A phenylalanine sits at the end of a helix in our target, an acyltransferase from Sphingomonadales, and the starting binder gathers its side chains around that ring. Along the same helix lie another phenylalanine, leucines and an alanine, forming a greasy stripe bordered by arginines.

Here is the target: MSMPTELSVPKRGLRQRLRYAFQKRFWGLDIDPSAYIALDAYIDRTNPRGIHIASDCYIAMGAIVLSHDMTRGIRPHTRIGKGAVIGARAVIMPGVTVGEYAHVMPGAVVLRDVPEGGRVAGNPAKILAEDS

And here is the starting design, a 67-residue minibinder: QSAEYIRALKREARRLYREARRLAAGHPDEIMDEIFELALEAIDSDDEDDIQEAIQILRYMIRYFSQ

In silico complex, binder last:
Amino acid sequence: MSMPTELSVPKRGLRQRLRYAFQKRFWGLDIDPSAYIALDAYIDRTNPRGIHIASDCYIAMGAIVLSHDMTRGIRPHTRIGKGAVIGARAVIMPGVTVGEYAHVMPGAVVLRDVPEGGRVAGNPAKILAEDS
Amino acid sequence: QSAEYIRALKREARRLYREARRLAAGHPDEIMDEIFELALEAIDSDDEDDIQEAIQILRYMIRYFSQ
Repeated sequence: MSMPTELSVPKRGLRQRLRYAFQKRFWGLDIDPSAYIALDAYIDRTNPRGIHIASDCYIAMGAIVLSHDMTRGIRPHTRIGKGAVIGARAVIMPGVTVGEYAHVMPGAVVLRDVPEGGRVAGNPAKILAEDS
Repeated sequence: QSAEYIRALKREARRLYREARRLAAGHPDEIMDEIFELALEAIDSDDEDDIQEAIQILRYMIRYFSQ
């Protein structure tokens, strides 16, 4: 399997290594070092212990990953599975589990879990059906 | 960015590095040592974005340990 920008996953630069170490120590983020997270992606800092990003994930520019719901006063756990791709400017709502190797299309607003290997698009995001 | 601007940014970053390291001395931590090593590497680069990232992180740490 390849990332959407196959073989173009950027080498983790100095800024990303620095930011990762900082976030782990001061925000308690559970982010695998192999995950690529674009510099302008937003990872929830209100409940950082609720953020779980597994190996080989790709989180694209402008994406938003949330782990708090202040309206209900809960701090759910949001999980991005191994090899998942979170497309540009997509929004992962609090408590969602994105399955391994899932593909969240650019701009999607994901309110429900995405199954392993699933592809979702839209606002609200819906599972893209395979042709039969 | 001019060379003068980059040199000024590095001087500020190094000042912040020394202060943050002094404040953190009472709180030894392996991950924090990694942060300081990466910050110093960023400060020694000629890349403004790397230096600015280090500055922002060092300022956060100074505030964190000063409270």

The binder lays its second and third helices along the stripe, from the target's Leu14 to that ring, Phe26. Every structure and outcome here is computed, and none has been checked by experiment.

## Mutant 1: positions 31 and 60

We begin by changing the binder's isoleucine 31 to glutamate and tyrosine 60 to aspartate, which is predicted to be harmless but no help. In the loop, Ile31 rests against the target's Lys24 and Arg25; glutamate stays against Arg25 and forms a salt bridge with Lys24. On helix 3, Asp60 keeps the tyrosine's contact with the target's Phe22 but loses Phe26, while the binder's Met61 picks up Phe22. Perhaps gains and losses cancel. The starting design remains the running best.

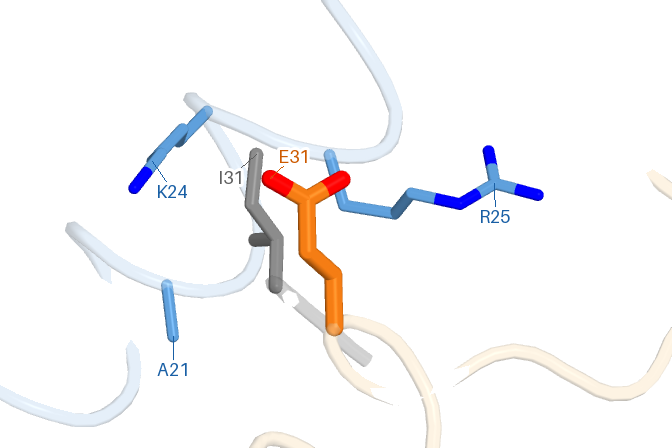
Isoleucine 31 (gray) to glutamate (orange), with the target's Ala21, Lys24 and Arg25 in blue. The close-ups each come from a single predicted structure, whose polar contacts are dashed; a bond that most other predictions lack is treated as absent in the text.

## Mutant 2: positions 34 and 62

With glutamate 34 to arginine and isoleucine 62 to valine, predicted affinity hardly moves. Glu34, on helix 2, only grazes the target's Ala21. Arginine there brings a positive charge near the target's Arg17, with no evident net cost. Position 62 makes no lasting contact either way, and we keep neither swap.

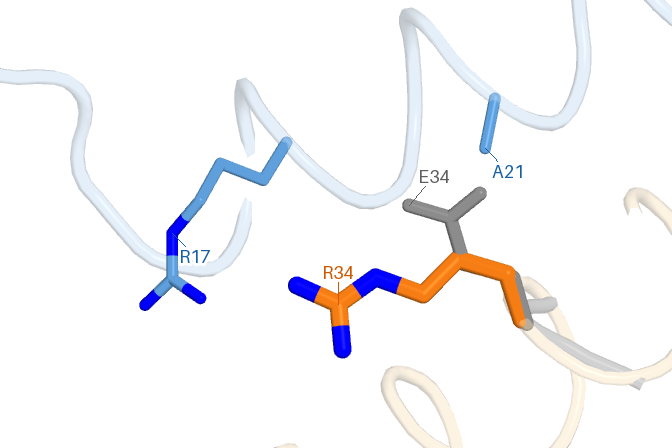
Glutamate 34 to arginine, beside the target's Arg17 and Ala21.

## Mutant 3: positions 34, 61 and 65

Glutamate 34 to glutamine, methionine 61 to glutamate and phenylalanine 65 to leucine are together strongly disfavored by the calculation. Met61 and Phe65, on helix 3, both press against the target's Phe26. The mutant cannot be placed reliably, so its contacts are unknown. A charge and a smaller side chain plausibly spoil the greasy cover over that ring, though we cannot separate the swaps. We discard them.

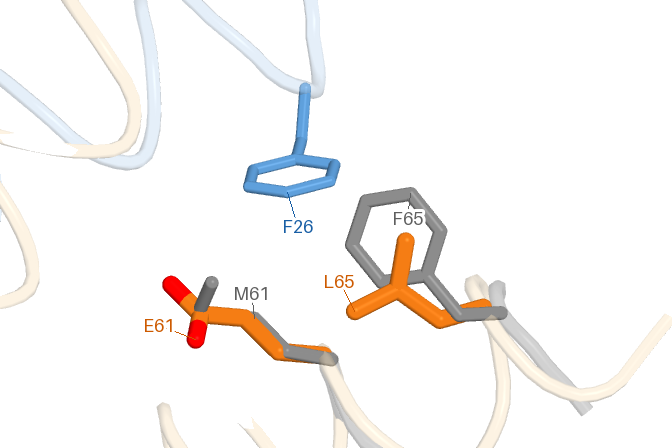
Methionine 61 to glutamate and phenylalanine 65 to leucine, laid onto the earlier pose near the target's Phe26.

## Mutant 4: positions 31 and 64

Changing isoleucine 31 to glycine and tyrosine 64 to lysine is predicted to improve binding. Glycine gives up the packing against the target's Lys24 and only brushes Arg25, while Lys64 lies against the target's Phe26 as the tyrosine does. The salt bridge to Arg25 passes from the binder's Asp29 to its Glu34, and its Leu38 loses the target's Leu14. A more flexible loop may let helix 2 settle differently, but neither swap can claim the credit alone. This becomes the running best.

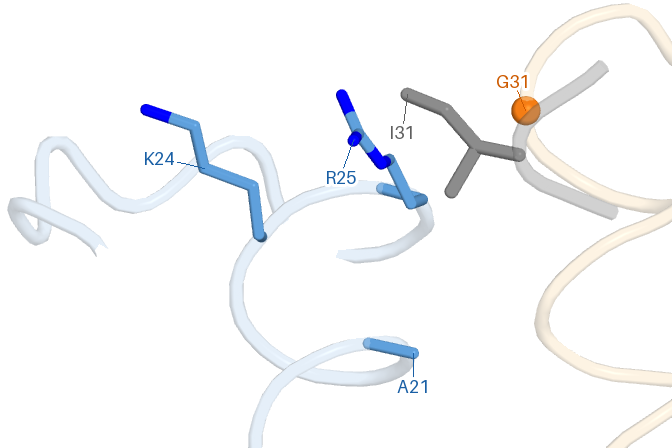
Isoleucine 31 to glycine, with the target's Ala21, Lys24 and Arg25.

## Mutant 5: positions 39 and 61

Next come alanine 39 to proline and methionine 61 to leucine, and predicted affinity decreases sharply. In the running best, Ala39 skims the target's Leu18 and Met61 meets its Phe26; the mutant has no dependable placement. Proline lacks the backbone hydrogen that a helix needs, so damage to helix 2 is a reasonable suspicion. Both swaps are dropped.

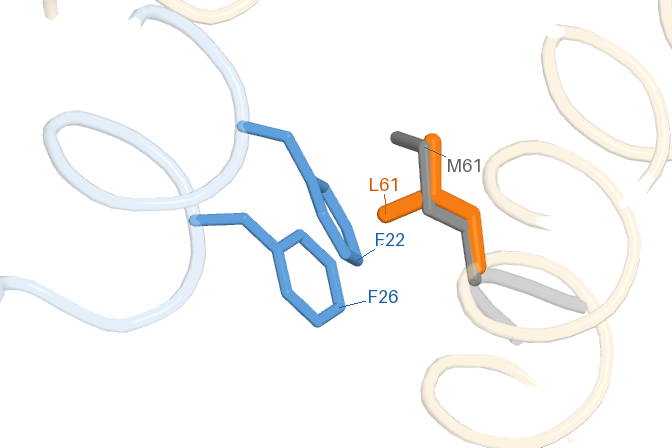
Methionine 61 to leucine, overlaid on the earlier pose with the target's Phe22 and Phe26.

## Mutant 6: positions 53 and 57

Swapping glutamate 53 to lysine and isoleucine 57 to asparagine is expected to hurt badly. On helix 3, Glu53 pairs with the target's Arg15 and Arg19, and Ile57 sits against its Leu18 and Phe22. No trustworthy complex emerges for the mutant. Presumably a positive charge among arginines and a polar amide on the greasy stripe are poor matches. The running best stands.

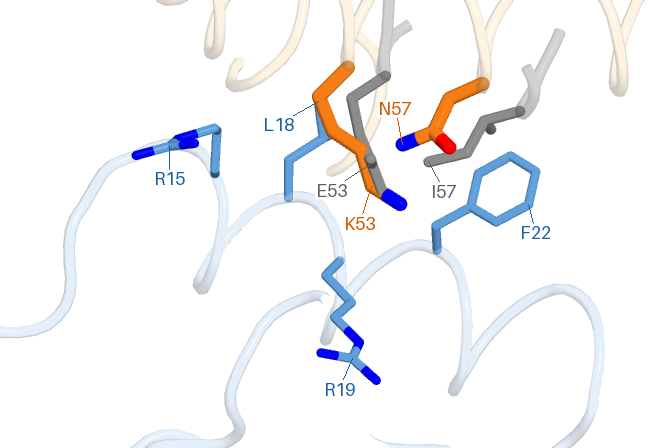
Glutamate 53 to lysine and isoleucine 57 to asparagine, with the target's Arg15, Leu18, Arg19 and Phe22.

## Mutant 7: positions 34 and 57

Glutamate 34 to arginine, now with isoleucine 57 to valine, is predicted to impair binding. This time Glu34 has a salt bridge to lose, with the target's Arg25, and arginine again lands near its Arg17. Valine still reaches the target's Leu18 and Phe22, though with less bulk. Either change could explain the cost, even as the binder's Asp29 and Met32 take up Arg25. We keep neither.

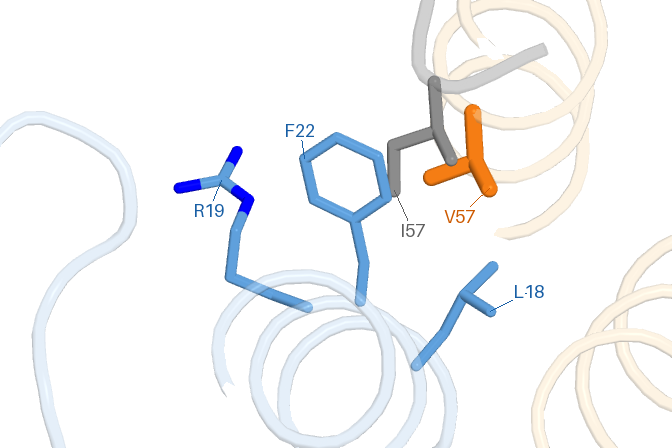
Isoleucine 57 to valine, among the target's Leu18, Arg19 and Phe22.

## Mutant 8: positions 5, 29 and 60

Tyrosine 5 to glutamate, aspartate 29 to lysine and tyrosine 60 to alanine are jointly favored by the calculation. Position 5, on helix 1, stays out of the interface. Loop position 29 goes from no lasting contact to brushing the target's Arg25 and Phe26. Ala60 only grazes the target's Phe22, surrendering the tyrosine's packing against Phe22, Phe26 and Trp27 and its hydrogen bond to Trp27. The contacts do not explain the gain. All three swaps enter the running best.

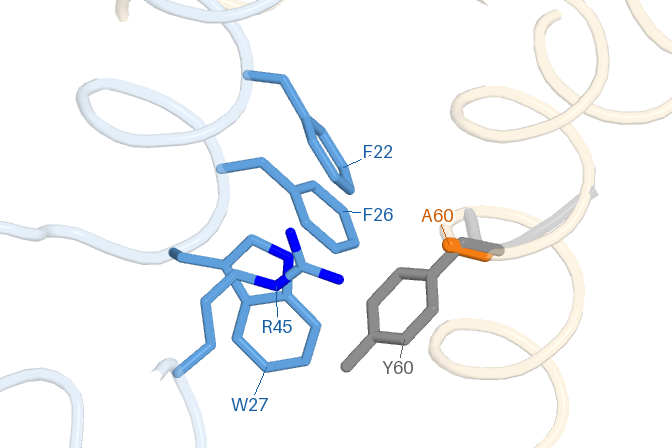
Tyrosine 60 to alanine, with the target's Phe22, Phe26, Trp27 and Arg45.

## Mutant 9: positions 39 and 53

When we take alanine 39 to glycine and glutamate 53 to glutamine, predicted affinity increases. Position 39 skims the target's Leu18 either way. Gln53 trades salt bridges with the target's Arg15 and Arg19 for a hydrogen bond to the Arg15 backbone, and nestles against Arg15 and Leu18. Meanwhile the binder's Asp49 and Asp50 pair with Arg15, and its Leu38 regains the target's Leu14. The benefit may come from that division of labor. We carry both swaps forward.

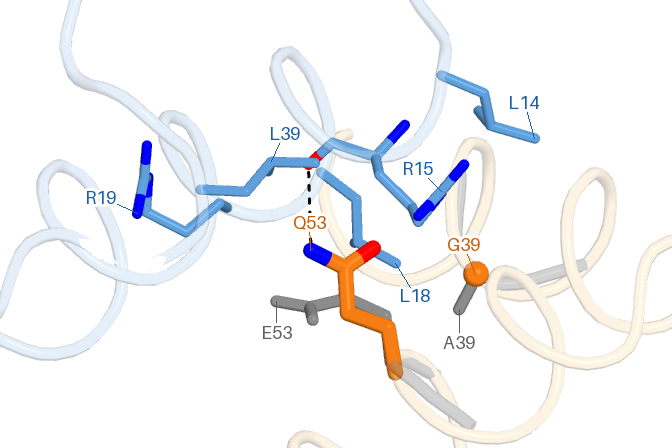
Glutamate 53 to glutamine and alanine 39 to glycine, near the target's Leu14, Arg15, Leu18 and Arg19.

## Mutant 10: positions 38 and 60

Leucine 38 to methionine with alanine 60 to valine leaves predicted binding about level. On helix 2, methionine covers the same target residues as leucine: Leu14, Arg17 and Leu18. Valine turns a glancing contact into packing against the target's Phe22 and Trp27. Extra contact here brings no apparent reward, and the running best is unchanged.

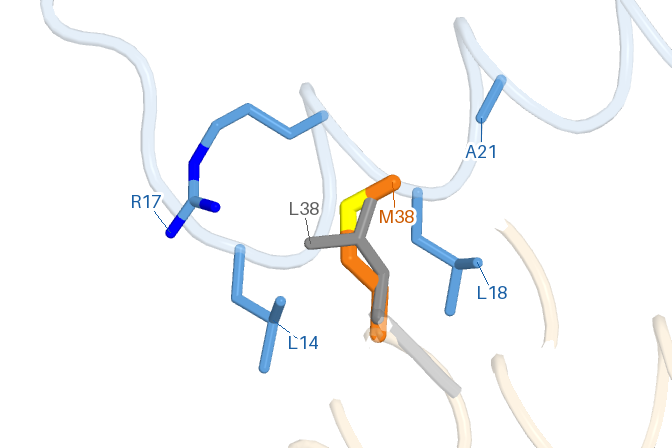
Leucine 38 to methionine, with the target's Leu14, Arg17, Leu18 and Ala21.

## Mutant 11: positions 30, 38 and 65

Glutamate 30 to leucine, leucine 38 to asparagine and phenylalanine 65 to asparagine are predicted to be very harmful together. The binder shifts, and none of the new side chains holds on to the target. Glu30 has only a brush with the target's Arg25 to lose, but Leu38 and Phe65 cover opposite ends of the stripe, so making them polar is the likelier cause. The binder's Lys29 also loses a hydrogen bond to the target's Phe26 backbone. We set this mutant aside.

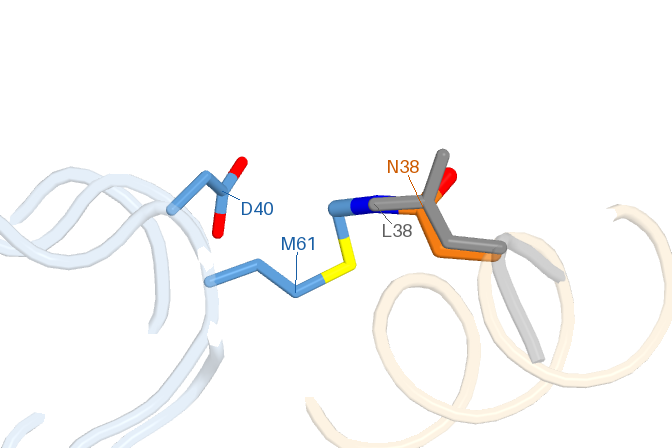
Leucine 38 to asparagine, with the old binder laid onto the new pose beside the target's Asp40 and Met61.

## Mutant 12: positions 53 and 61

Glutamine 53 to arginine plus methionine 61 to leucine is disfavored by the calculation. Arg53 exchanges the hydrogen bond to the target's Arg15 backbone for one to its Leu39 backbone, and comes close to its Arg19. Leu61 preserves the methionine's contacts with the target's Phe22 and Phe26, which makes charge repulsion the more tempting explanation. The binder's Lys29 also loses its hydrogen bond, and its Leu38 leaves the target's Leu14. Neither swap stays.

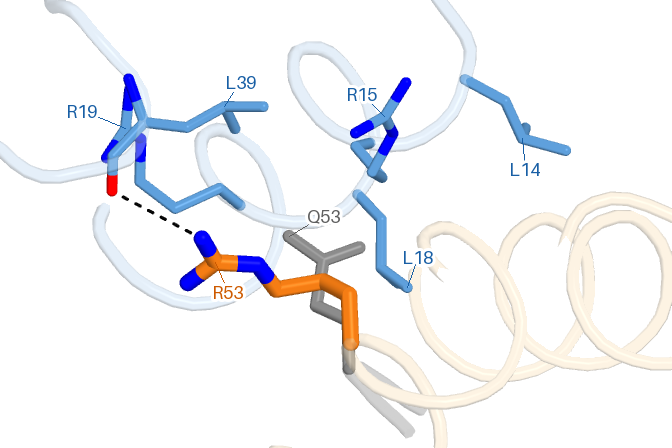
Glutamine 53 to arginine, with the target's Arg15, Leu18, Arg19 and Leu39.

## Mutant 13: positions 38 and 57

After leucine 38 to valine and isoleucine 57 to tryptophan, predicted affinity decreases steeply. The shorter valine keeps the target's Arg17 and Leu18 but misses Leu14, as does the binder's Ala42. Tryptophan retains the target's Leu18 and Phe22 and adds Arg19, while the binder's Gln53 loses its hydrogen bond and its contact with Leu18. Both swaps are hydrophobic, so size and shape probably matter too. We stay with the running best.

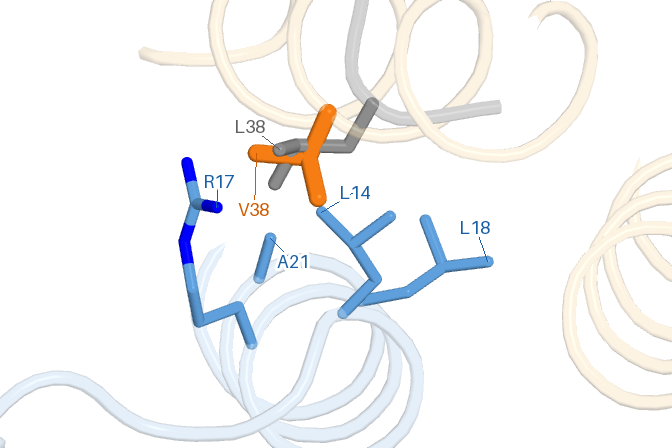
Leucine 38 to valine, beside the target's Leu14, Arg17, Leu18 and Ala21.

## Mutant 14: positions 31 and 53

Changing glycine 31 to glutamate and glutamine 53 to glutamate is expected to hurt. Position 31 still only brushes the target's Arg25. Glu53 recovers its salt bridges with the target's Arg15 and Arg19 but forfeits the backbone hydrogen bond. The binder's Asp49 and Asp50 lose their bridges to Arg15, and its Lys29 loses its hydrogen bond. The acids may be competing for one arginine, or the loop may miss its glycine. Both swaps are left behind.

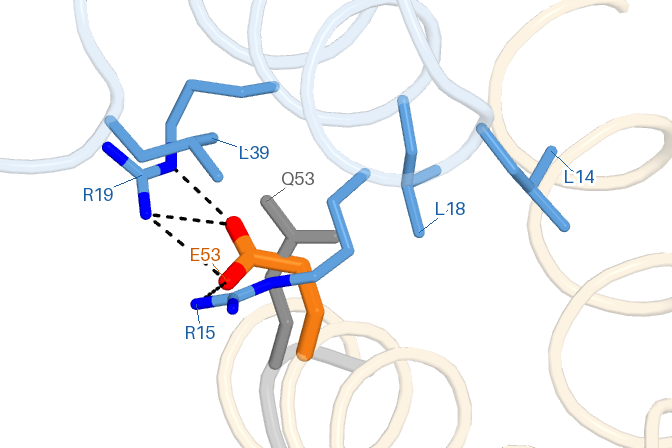
Glutamine 53 to glutamate, near the target's Arg15, Leu18 and Arg19.

## Mutant 15: positions 34 and 38

Glutamate 34 to leucine and leucine 38 to isoleucine are predicted to be harmless, without being helpful. Leu34 stays against the target's Ala21 but cannot bridge to Arg25. Ile38 holds the target's Arg17 and Leu18 and lets go of Leu14, which the binder's Asp50 now touches. That salt bridge appears dispensable here, but the running best keeps its place.

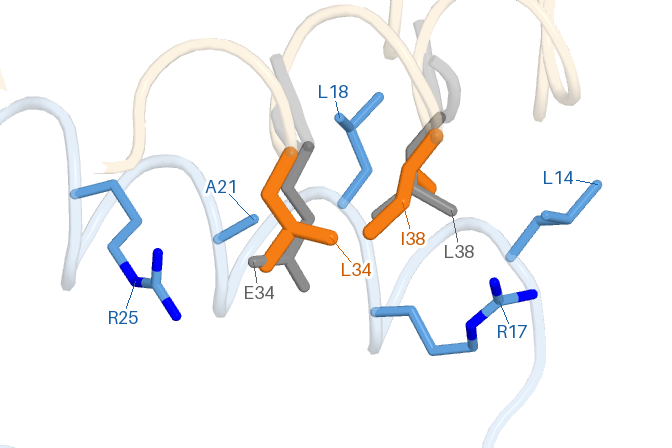
Leucine 38 to isoleucine and glutamate 34 to leucine, with the target's Leu14, Arg17, Leu18, Ala21 and Arg25.

## Mutant 16: positions 35 and 54

Isoleucine 35 to tyrosine with alanine 54 to methionine is predicted to impair binding severely. Ile35, on helix 2, fits among the target's Ala21, Phe22, Arg25 and Phe26, while Ala54, on helix 3, just reaches its Leu18. The mutant finds no convincing position, perhaps because the larger side chains crowd the middle of the interface. We take neither.

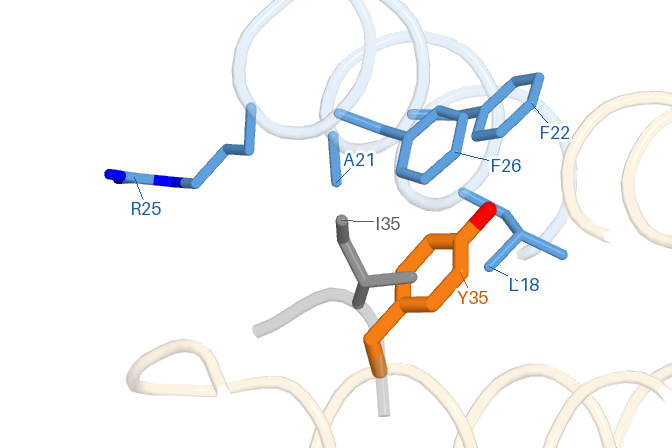
Isoleucine 35 to tyrosine, among the target's Leu18, Ala21, Phe22, Arg25 and Phe26.

## What this target wants

The overall best is mutant 9, which the calculation favors far above the start. It carries Glu5, Lys29, Gly31, Gly39, Gln53, Ala60 and Lys64, and its interface is predicted with confidence.

Here is its sequence: QSAEEIRALKREARRLYREARRLAAGHPKEGMDEIFELGLEAIDSDDEDDIQQAIQILRAMIRKFSQ

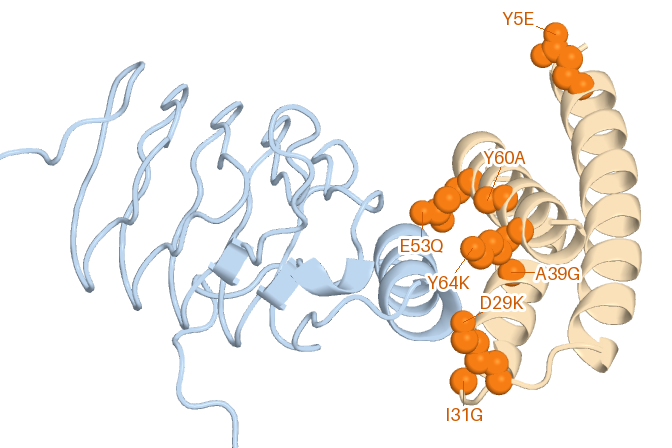
The final complex, with the target pale blue, the binder pale orange and the side chains that differ from the start as orange spheres.

The predictions favor medium-sized hydrophobic side chains at binder positions 35, 38 and 57, covering the target's Leu14, Leu18, Ala21 and Phe22. Position 38 accepts leucine, methionine or isoleucine. Around the target's Phe26 they favor a greasy cover that includes the binder's Met61 and Phe65, while positions 60 and 64 need no ring.

At the edges, the favored design has a neutral glutamine at 53 bonding to the target's Arg15 backbone, with the binder's Asp49 and Asp50 answering that arginine's charge, and a glycine in the loop at 31. The binder's Glu34 pairs with the target's Arg25, though leucine is tolerated there.

Because the swaps come in groups, each individual lesson is an inference. With that caution, the predictions argue against polar or charged residues at 38, 57, 61 and 65, a positive charge at 53, bulky rings at 35 or 57, and proline within helix 2.